# Side-chain replacements in a nanobody against a Rap1a immunity protein domain

A helical protein surface that mixes aromatic and aliphatic side chains with lysines and aspartates poses a chemical problem: a binder must cover the nonpolar groups without stranding charges away from water. Here the surface belongs to a Rap1a immunity protein domain-containing protein from Paracoccaceae, and the binder is a nanobody.

Target sequence: MKIRFLAPAALALGLSATLPAHADLVIQGRAAQALQCSALLYMVSDELYSAGYISKGDLDWAQSAAVVMLDHVPGTDEQKAQAMVQRFQKIFATRSLPDLMKEFDKTAPWCKKNFL

Starting nanobody: EVQLVESGGGVVQPGGSLRLSCAASGFTISDNIMYWYRQAAGIERELIASIGPTGNTIYVKSVKGRFTISRDNSENTMYLQMNSLRAEDTGLYYCAKDKGDDYGFLSRFDHELLYWGQGTLVTVSS

Here is the predicted structure of the unmutated complex.
Amino acid sequence: MKIRFLAPAALALGLSATLPAHADLVIQGRAAQALQCSALLYMVSDELYSAGYISKGDLDWAQSAAVVMLDHVPGTDEQKAQAMVQRFQKIFATRSLPDLMKEFDKTAPWCKKNFL
Amino acid sequence: EVQLVESGGGVVQPGGSLRLSCAASGFTISDNIMYWYRQAAGIERELIASIGPTGNTIYVKSVKGRFTISRDNSENTMYLQMNSLRAEDTGLYYCAKDKGDDYGFLSRFDHELLYWGQGTLVTVSS
């Protein structure tokens, strides 16, 4: 099953289906590393697909792998989705796309070994 | 030297089952993400399943629930159990691994950065 994250403008539509929207997770240590790995993989694969560099099947695998990494993050599926949206927003605020690609390339082997 | 040898392909009727094997040498399969790909005639190879060092498995939608990837670390061999086979599952099945420990997920999107077996043919026909 693919995890689908709505754009910030569509967040209000998604929130109408979530009751515990205020139950933020304290995500630290290894769980925070897993969340970062998952967010980088999701964002990079989405960009590569949008630019035509990878197939839809490649995107499907990457999104499934990101979900597997989220198994290391505590909480409900709704809490994990909220954590991912917050992480996307933080990454967007602090990285350019080229810097994101460099960070992903450097961290991906570690992410792969530890969470896949 | 890294080698991957697939076996277990054959002809089977729709709804049938097959178990493919991938015997690996020159590296330890439990230290690597291992992949299964398939290639239908006239189509590029497509990733269908993977198993990672932690034992986590990933399947694409077209095979999820029907195929099971597993490994036997003592035999350094990976398996693909294929159940409820359909005509669209017909193709050449390959196992693969990344060429280096330092390659991230980007290597899996560039087929030249993977080691490949020779493939084993699966034919599903009524």
């Amino acid at each position: 099953m693919k995890i689908r994250f709505l754009a910030p403008a569509a967040l209000a539509l998604g929130l109408s289906a979530t009751l515990p929207a205020h139950a933020d997770l304290v995500i630290q240590g290894r769980a925070a590393q897993a969340l970062q790995c998952s967010a980088l993989l999701y964002m990079v694969s989405d960009e590569l697909y949008s630019a035509g560099y990878i197939s839809k099947g490649d995107l499907d695998w990457a999104q499934s792998a990101a979900v597997v990494m989220l198994d290391h993050v505590p909480g409900t599926d709704e809490q994990k989705a909220q954590a991912m949206v917050q992480r996307f927003q933080k990454i967007f605020a602090t990285r350019s796309l080229p810097d994101l690609m460099k960070e992903f390339d450097k961290t991906a082997p570690w992410c792969k070994k530890n969470f896949l | 030297e890294v080698q991957l040898v697939e076996s277990g392909g054959g002809v089977v009727q729709p709804g049938g089952s097959l178990r493919l094997s991938c015997a690996a040498s020159g590296f330890t399969i439990s230290d690597n993400i291992m992949y299964w790909y398939r290639q239908a005639a006239g189509i590029e190879r497509e990733l269908i399943a993977s198993i990672g060092p932690t034992g986590n498995t990933i399947y694409v939608k077209s095979v999820k629930g029907r195929f099971t990837i597993s490994r036997d670390n003592s035999e350094n061999t990976m398996y693909l159990q294929m159940n409820s086979l359909r005509a669209e599952d017909t193709g050449l099945y390959y196992c693969a691994k990344d060429k280096g420990d330092d390659y991230g997920f980007l290597s899996r999107f560039d087929h030249e950065l993977l080691y490949w077996g020779q493939g084993t043919l699966v034919t599903v026909s009524s």

All structures and outcomes come from comparing computationally predicted interfaces, and none is measured. Numbering is sequential along each chain rather than by antibody convention. Each mutant is made from and compared with the working design, the highest-ranking sequence up to that point.

## 1. F105E

F105E sharply decreases predicted affinity. The binder's Phe105, in CDR3, lies among target Leu41, Trp61, Met69, Phe104, Ala108, Lys112 and Leu116. The mutant cannot be placed reliably, but a carboxylate probably suits this largely nonpolar pocket poorly.

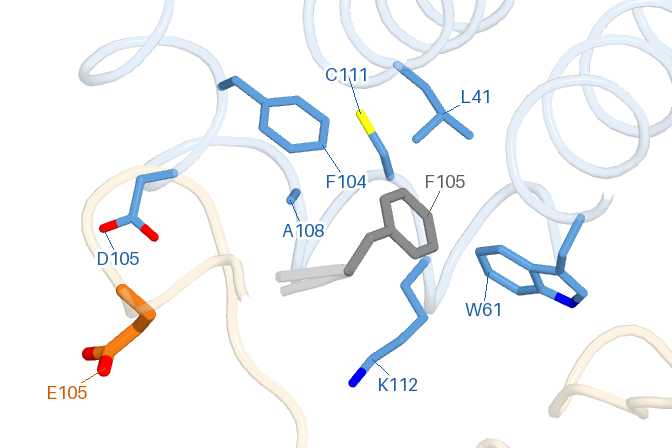
F105E laid onto the earlier design's pose, with the old side chain gray, the new one orange and target residues, including Leu41, Trp61 and Phe104, blue. Dashes in these pictures mark polar contacts in a single prediction; a bond that most other predictions lack is treated as absent in the text.

## 2. I58W

I58W is disfavored by the calculation. In CDR2, Ile58 rests against target Trp61, Ala65 and Val68. An indole may be too bulky for this helix face, although the mutant's binding geometry is uncertain.

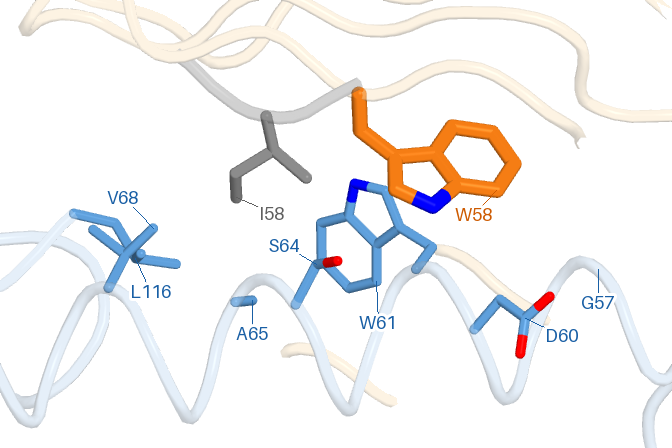
I58W with target Trp61, Ser64, Ala65 and Val68.

## 3. S50D/G104A

The S50D/G104A mutant ranks lower. Binder Ser50 hydrogen-bonds to target Trp61, while binder Gly104 only grazes target Ala108 and Pro109. No dependable model of the new complex emerges, and either the added charge or the loss of glycine's flexibility could be responsible.

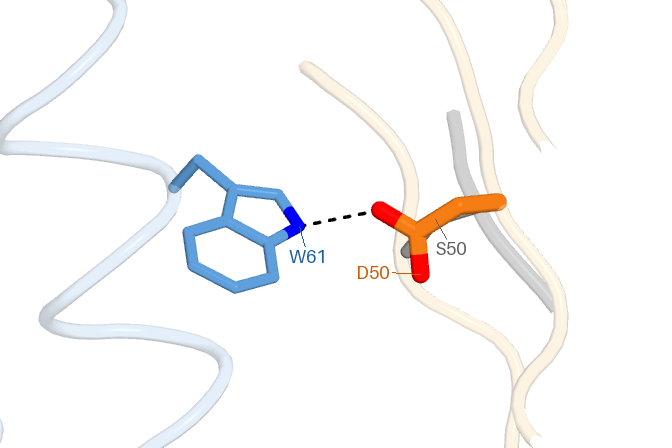
S50D with target Trp61.

## 4. N56Y/D102I

Predicted affinity is lower with N56Y/D102I. Binder Asn56 contacts target Val68 and hydrogen-bonds to the backbone of target Phe115, whereas binder Asp102 is only marginally in touch with target Pro109. The mutant's orientation is unresolved, and the two effects cannot be separated.

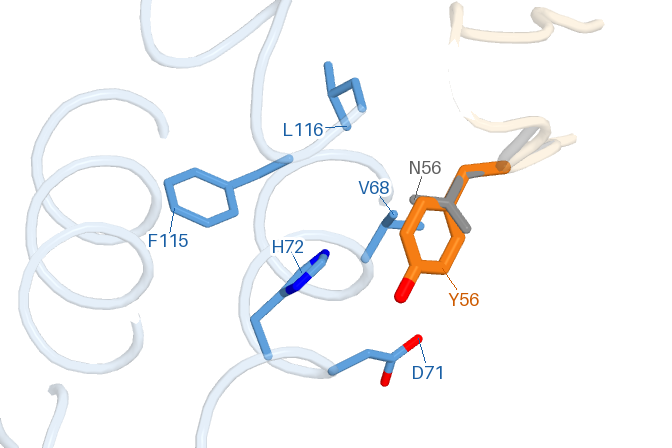
N56Y laid onto the earlier design's pose, with target Val68, Asp71 and Phe115.

## 5. N56K

N56K increases predicted affinity and enters the working design. The binder's new lysine keeps the contact with target Val68 and trades the hydrogen bond to target Phe115 for a salt bridge with target Asp71. Its hydrocarbon stem and charged tip plausibly suit a nonpolar patch bordered by an acid.

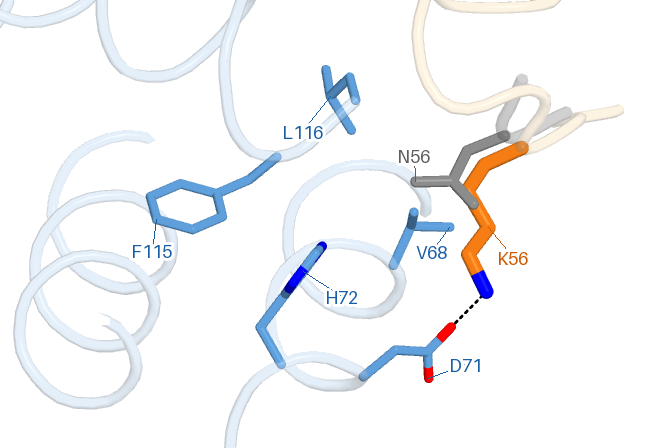
N56K with target Val68, Asp71, His72 and Phe115.

## 6. I33E

I33E is predicted to be tolerated, with essentially no change, and is not retained. In CDR1, Ile33 touches target Lys112 and Leu116; glutamate keeps only the former contact and forms no salt bridge. Binder Lys56 gains a backbone hydrogen bond with target Leu116 while binder Tyr35 leaves target Trp61, so gains and losses may cancel.

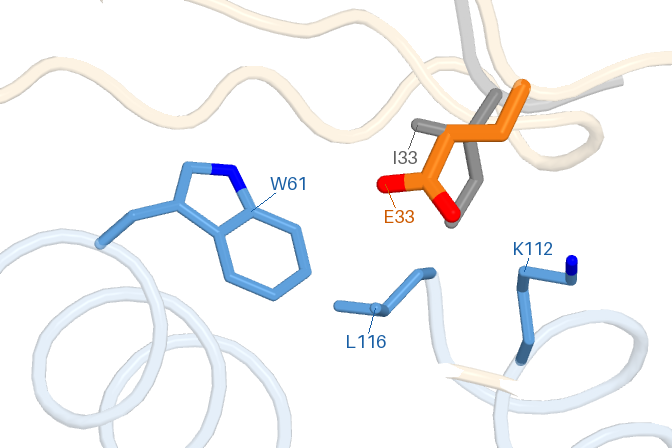
I33E with target Trp61, Lys112 and Leu116.

## 7. T54Y/F105Q

T54Y/F105Q is predicted to be severely damaging. Binder Thr54 lies against target Leu116 and hydrogen-bonds to its backbone, and binder Phe105 fills the nonpolar pocket. The mutant has no trustworthy placement. A polar amide in that pocket is a likely liability, as with F105E, but T54Y may contribute.

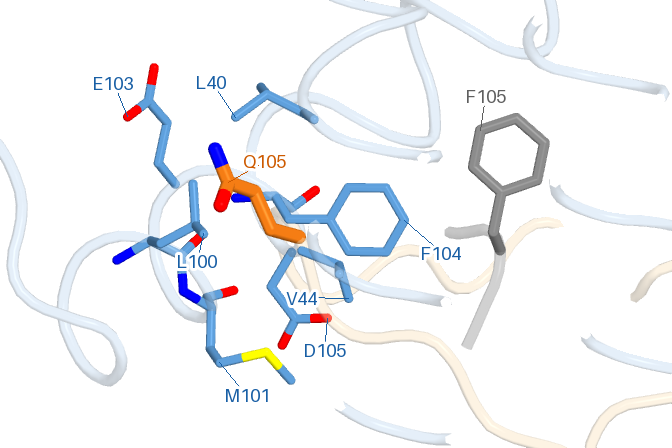
F105Q laid onto the earlier design's pose, with target Leu40, Val44, Met101 and Phe104.

## 8. D98W/Y103V

With D98W/Y103V, predicted affinity decreases. Target Lys112 loses both its salt bridge to binder Asp98 and its hydrogen bond to the backbone of binder Tyr103. The tryptophan finds no lasting partner, and the valine only brushes the target. Binder Ile33 and Phe105 also part from target Leu116. The lost polar pairing is a plausible cause, though neither replacement is isolated here.

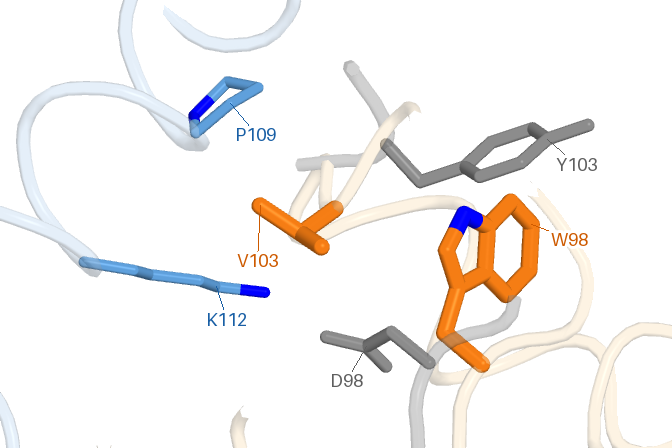
D98W/Y103V with target Pro109 and Lys112.

## 9. S50M

The calculation disfavors S50M. Binder Ser50 sits against target Trp61 and hydrogen-bonds to it; where methionine would lie is unclear. Together with the aspartate-containing mutant, this suggests that the position suits a small, neutral hydrogen-bonding group.

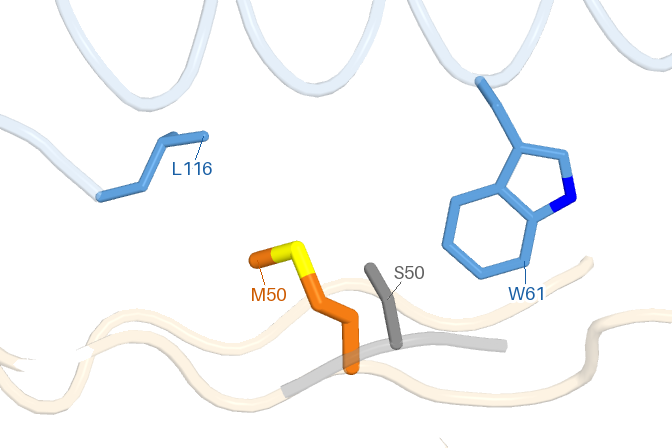
S50M with target Trp61 and Leu116.

## 10. G52A/F105M

G52A/F105M ranks lower than the working design. Binder Met105 keeps much of the pocket but misses target Trp61 and Ala108. Binder Ala52, like glycine, scarcely meets target Leu116, yet nearby binder Thr54 loses its contact and hydrogen bonds with that residue. Either disturbance could account for the decline.

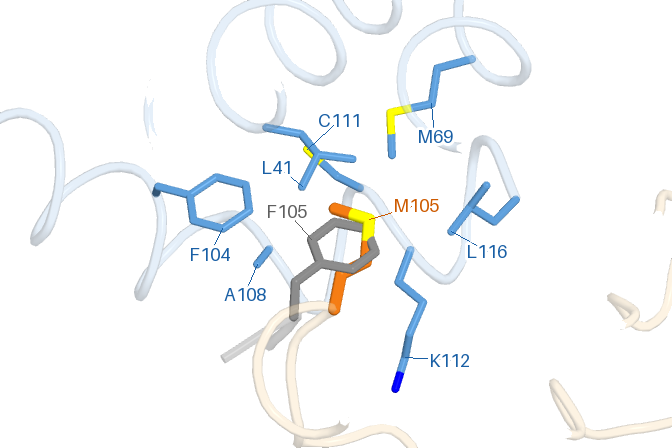
F105M with target Leu41, Met69, Phe104, Lys112 and Leu116.

## 11. Y103L/R108L

Predicted affinity is much higher with Y103L/R108L, and both replacements are carried forward. Binder Leu108 keeps the arginine's contact with target Trp61 but gives up its salt bridge to target Asp58. Binder Leu103 has no persistent target contact, so the tyrosine's backbone hydrogen bond to target Lys112 also disappears.

Elsewhere, binder Ile33 shifts from target Leu116 to Trp61, binder Tyr35 hydrogen-bonds to target Lys112, and binder Lys56 reaches target His72. A compact nonpolar neighbor for the target's indole may let the interface settle better, but neither leucine can be credited alone.

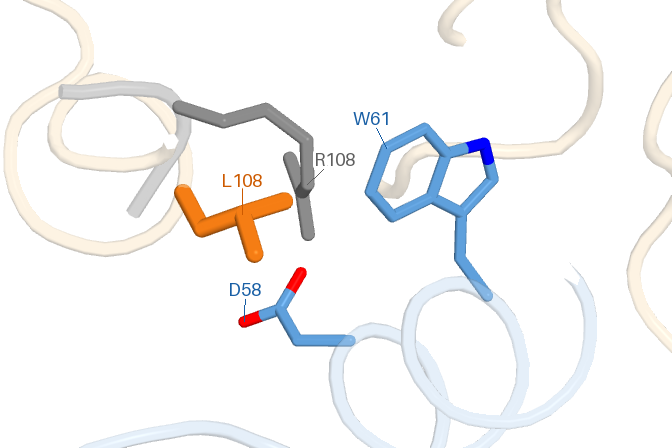
R108L with target Asp58 and Trp61.

## 12. D98W

On its own, D98W ranks far lower. The salt bridge from binder Asp98 to target Lys112 gives way to a glancing contact, and the contacts just gained by binder Ile33, Tyr35 and Lys56 vanish. Lost charge or added bulk could be the cause.

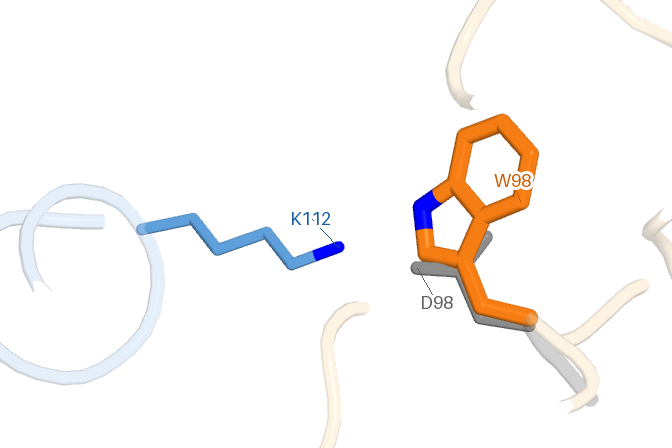
D98W with target Lys112.

## 13. D98G

D98G greatly decreases predicted affinity. Glycine offers target Lys112 no partner, and binder Tyr35 loses both that lysine and target Trp61. Since very small and very large replacements each carry a heavy cost, the missing carboxylate is a likelier explanation than crowding.

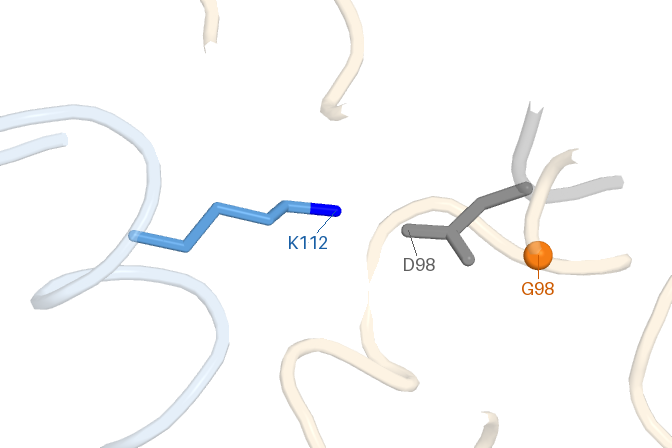
D98G with target Lys112.

## 14. Y35Q

Y35Q is strongly disfavored by the calculation. In CDR1, Tyr35 leans on target Trp61 and hydrogen-bonds to target Lys112, whereas glutamine hardly reaches the tryptophan and lacks the bond. Binder Ile58, Val60 and Lys61 also lose contacts. A flexible amide apparently cannot stand in for a rigid ring bearing a hydroxyl.

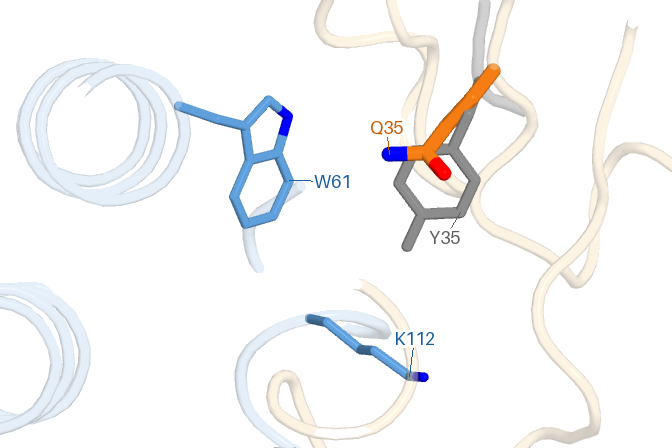
Y35Q with target Trp61 and Lys112.

## 15. I58V

I58V is predicted to be advantageous and joins the working design. Valine preserves the isoleucine's contacts with target Trp61, Ser64, Ala65 and Val68 but releases target Leu116, which binder Lys56 now lies against. Read alongside I58W, this suggests a tight space where removing a methylene helps neighboring groups fit.

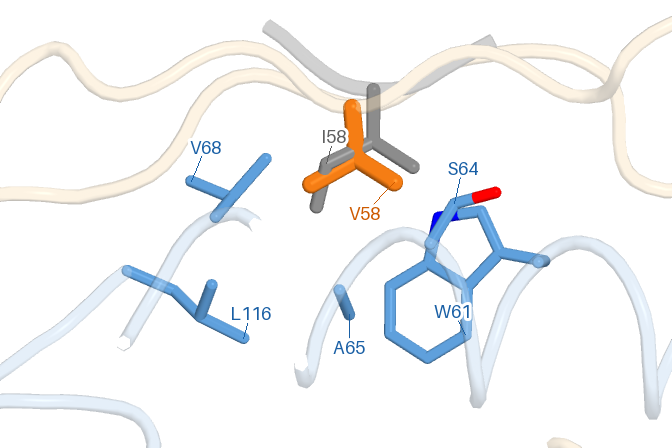
I58V with target Trp61, Ser64, Ala65, Val68 and Leu116.

## 16. G52L

Predicted affinity is far lower with G52L. Leucine makes fuller contact with target Leu116 than glycine does, but binder Thr54 loses its hydrogen bonds to that residue and its contact with target Phe115. Binder Lys61 also approaches the like-charged target Lys56. The same hydrogen bonds disappear in G52A/F105M, so a side chain at binder position 52 probably pushes the target's chain end away from the threonine.

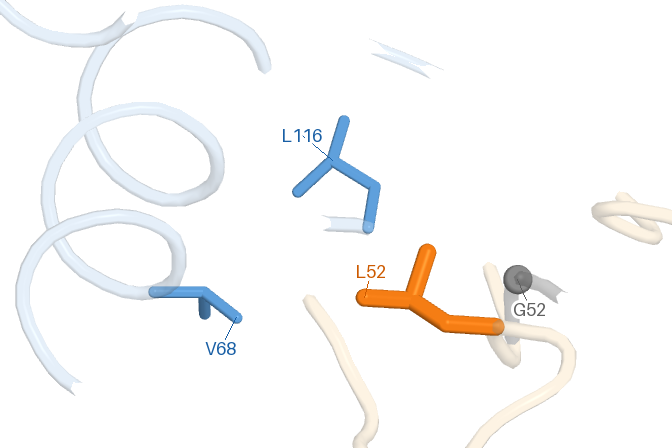
G52L with target Val68 and Leu116.

## 17. I33L

I33L leaves predicted affinity about the same, and isoleucine stays. Leucine keeps the contacts with target Trp61 and Lys112 and adds target Leu116 without evident benefit. Given the similar result with glutamate, this binder position appears permissive.

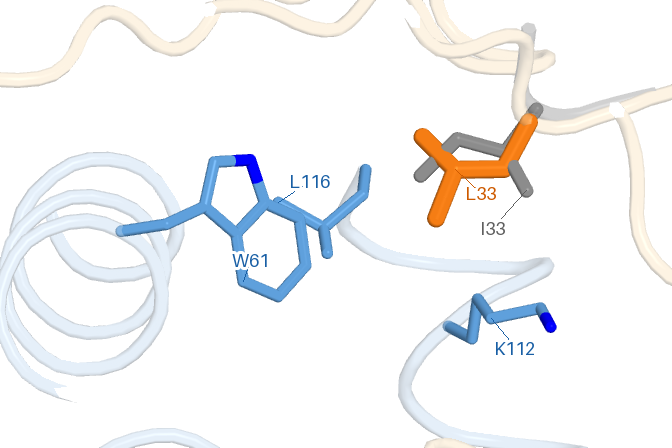
I33L with target Trp61, Lys112 and Leu116.

## The final design and the preferences of the site

The best design overall carries N56K/I58V/Y103L/R108L. It ranks far higher than the starting nanobody, and its interface is predicted with confidence.

Final nanobody: EVQLVESGGGVVQPGGSLRLSCAASGFTISDNIMYWYRQAAGIERELIASIGPTGKTVYVKSVKGRFTISRDNSENTMYLQMNSLRAEDTGLYYCAKDKGDDLGFLSLFDHELLYWGQGTLVTVSS

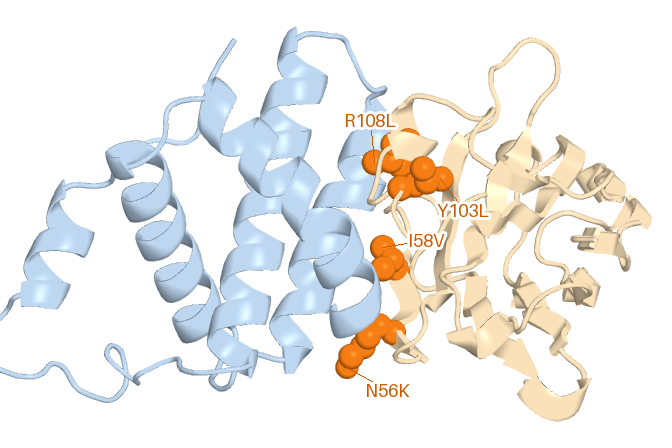
The whole final complex, with the target pale blue, the binder pale orange and the side chains that differ from the start as orange spheres.

The predictions favor a binder that surrounds target Trp61 with uncharged side chains and pairs selected charges nearby. On the binder, this means an aromatic Phe105 in the nonpolar pocket, with the ring of Tyr35, the small hydroxyl-bearing Ser50 and a compact Val58 against the target's indole. An acid at binder position 98 pairs with target Lys112, and a lysine at binder position 56 with target Asp71. Leucines at binder positions 103 and 108 are favored as a pair even at the cost of a salt bridge, while binder Gly52 appears to leave room for Thr54 to hydrogen-bond to the target's terminal backbone.

The calculations argue against charged or polar groups at binder position 105, bulk at 50, 52 or 58, and loss of the acid at 98 or the tyrosine at 35. Binder position 33 accepts more variety. An added contact is not in itself favored, particularly when neighboring hydrogen bonds are lost with it.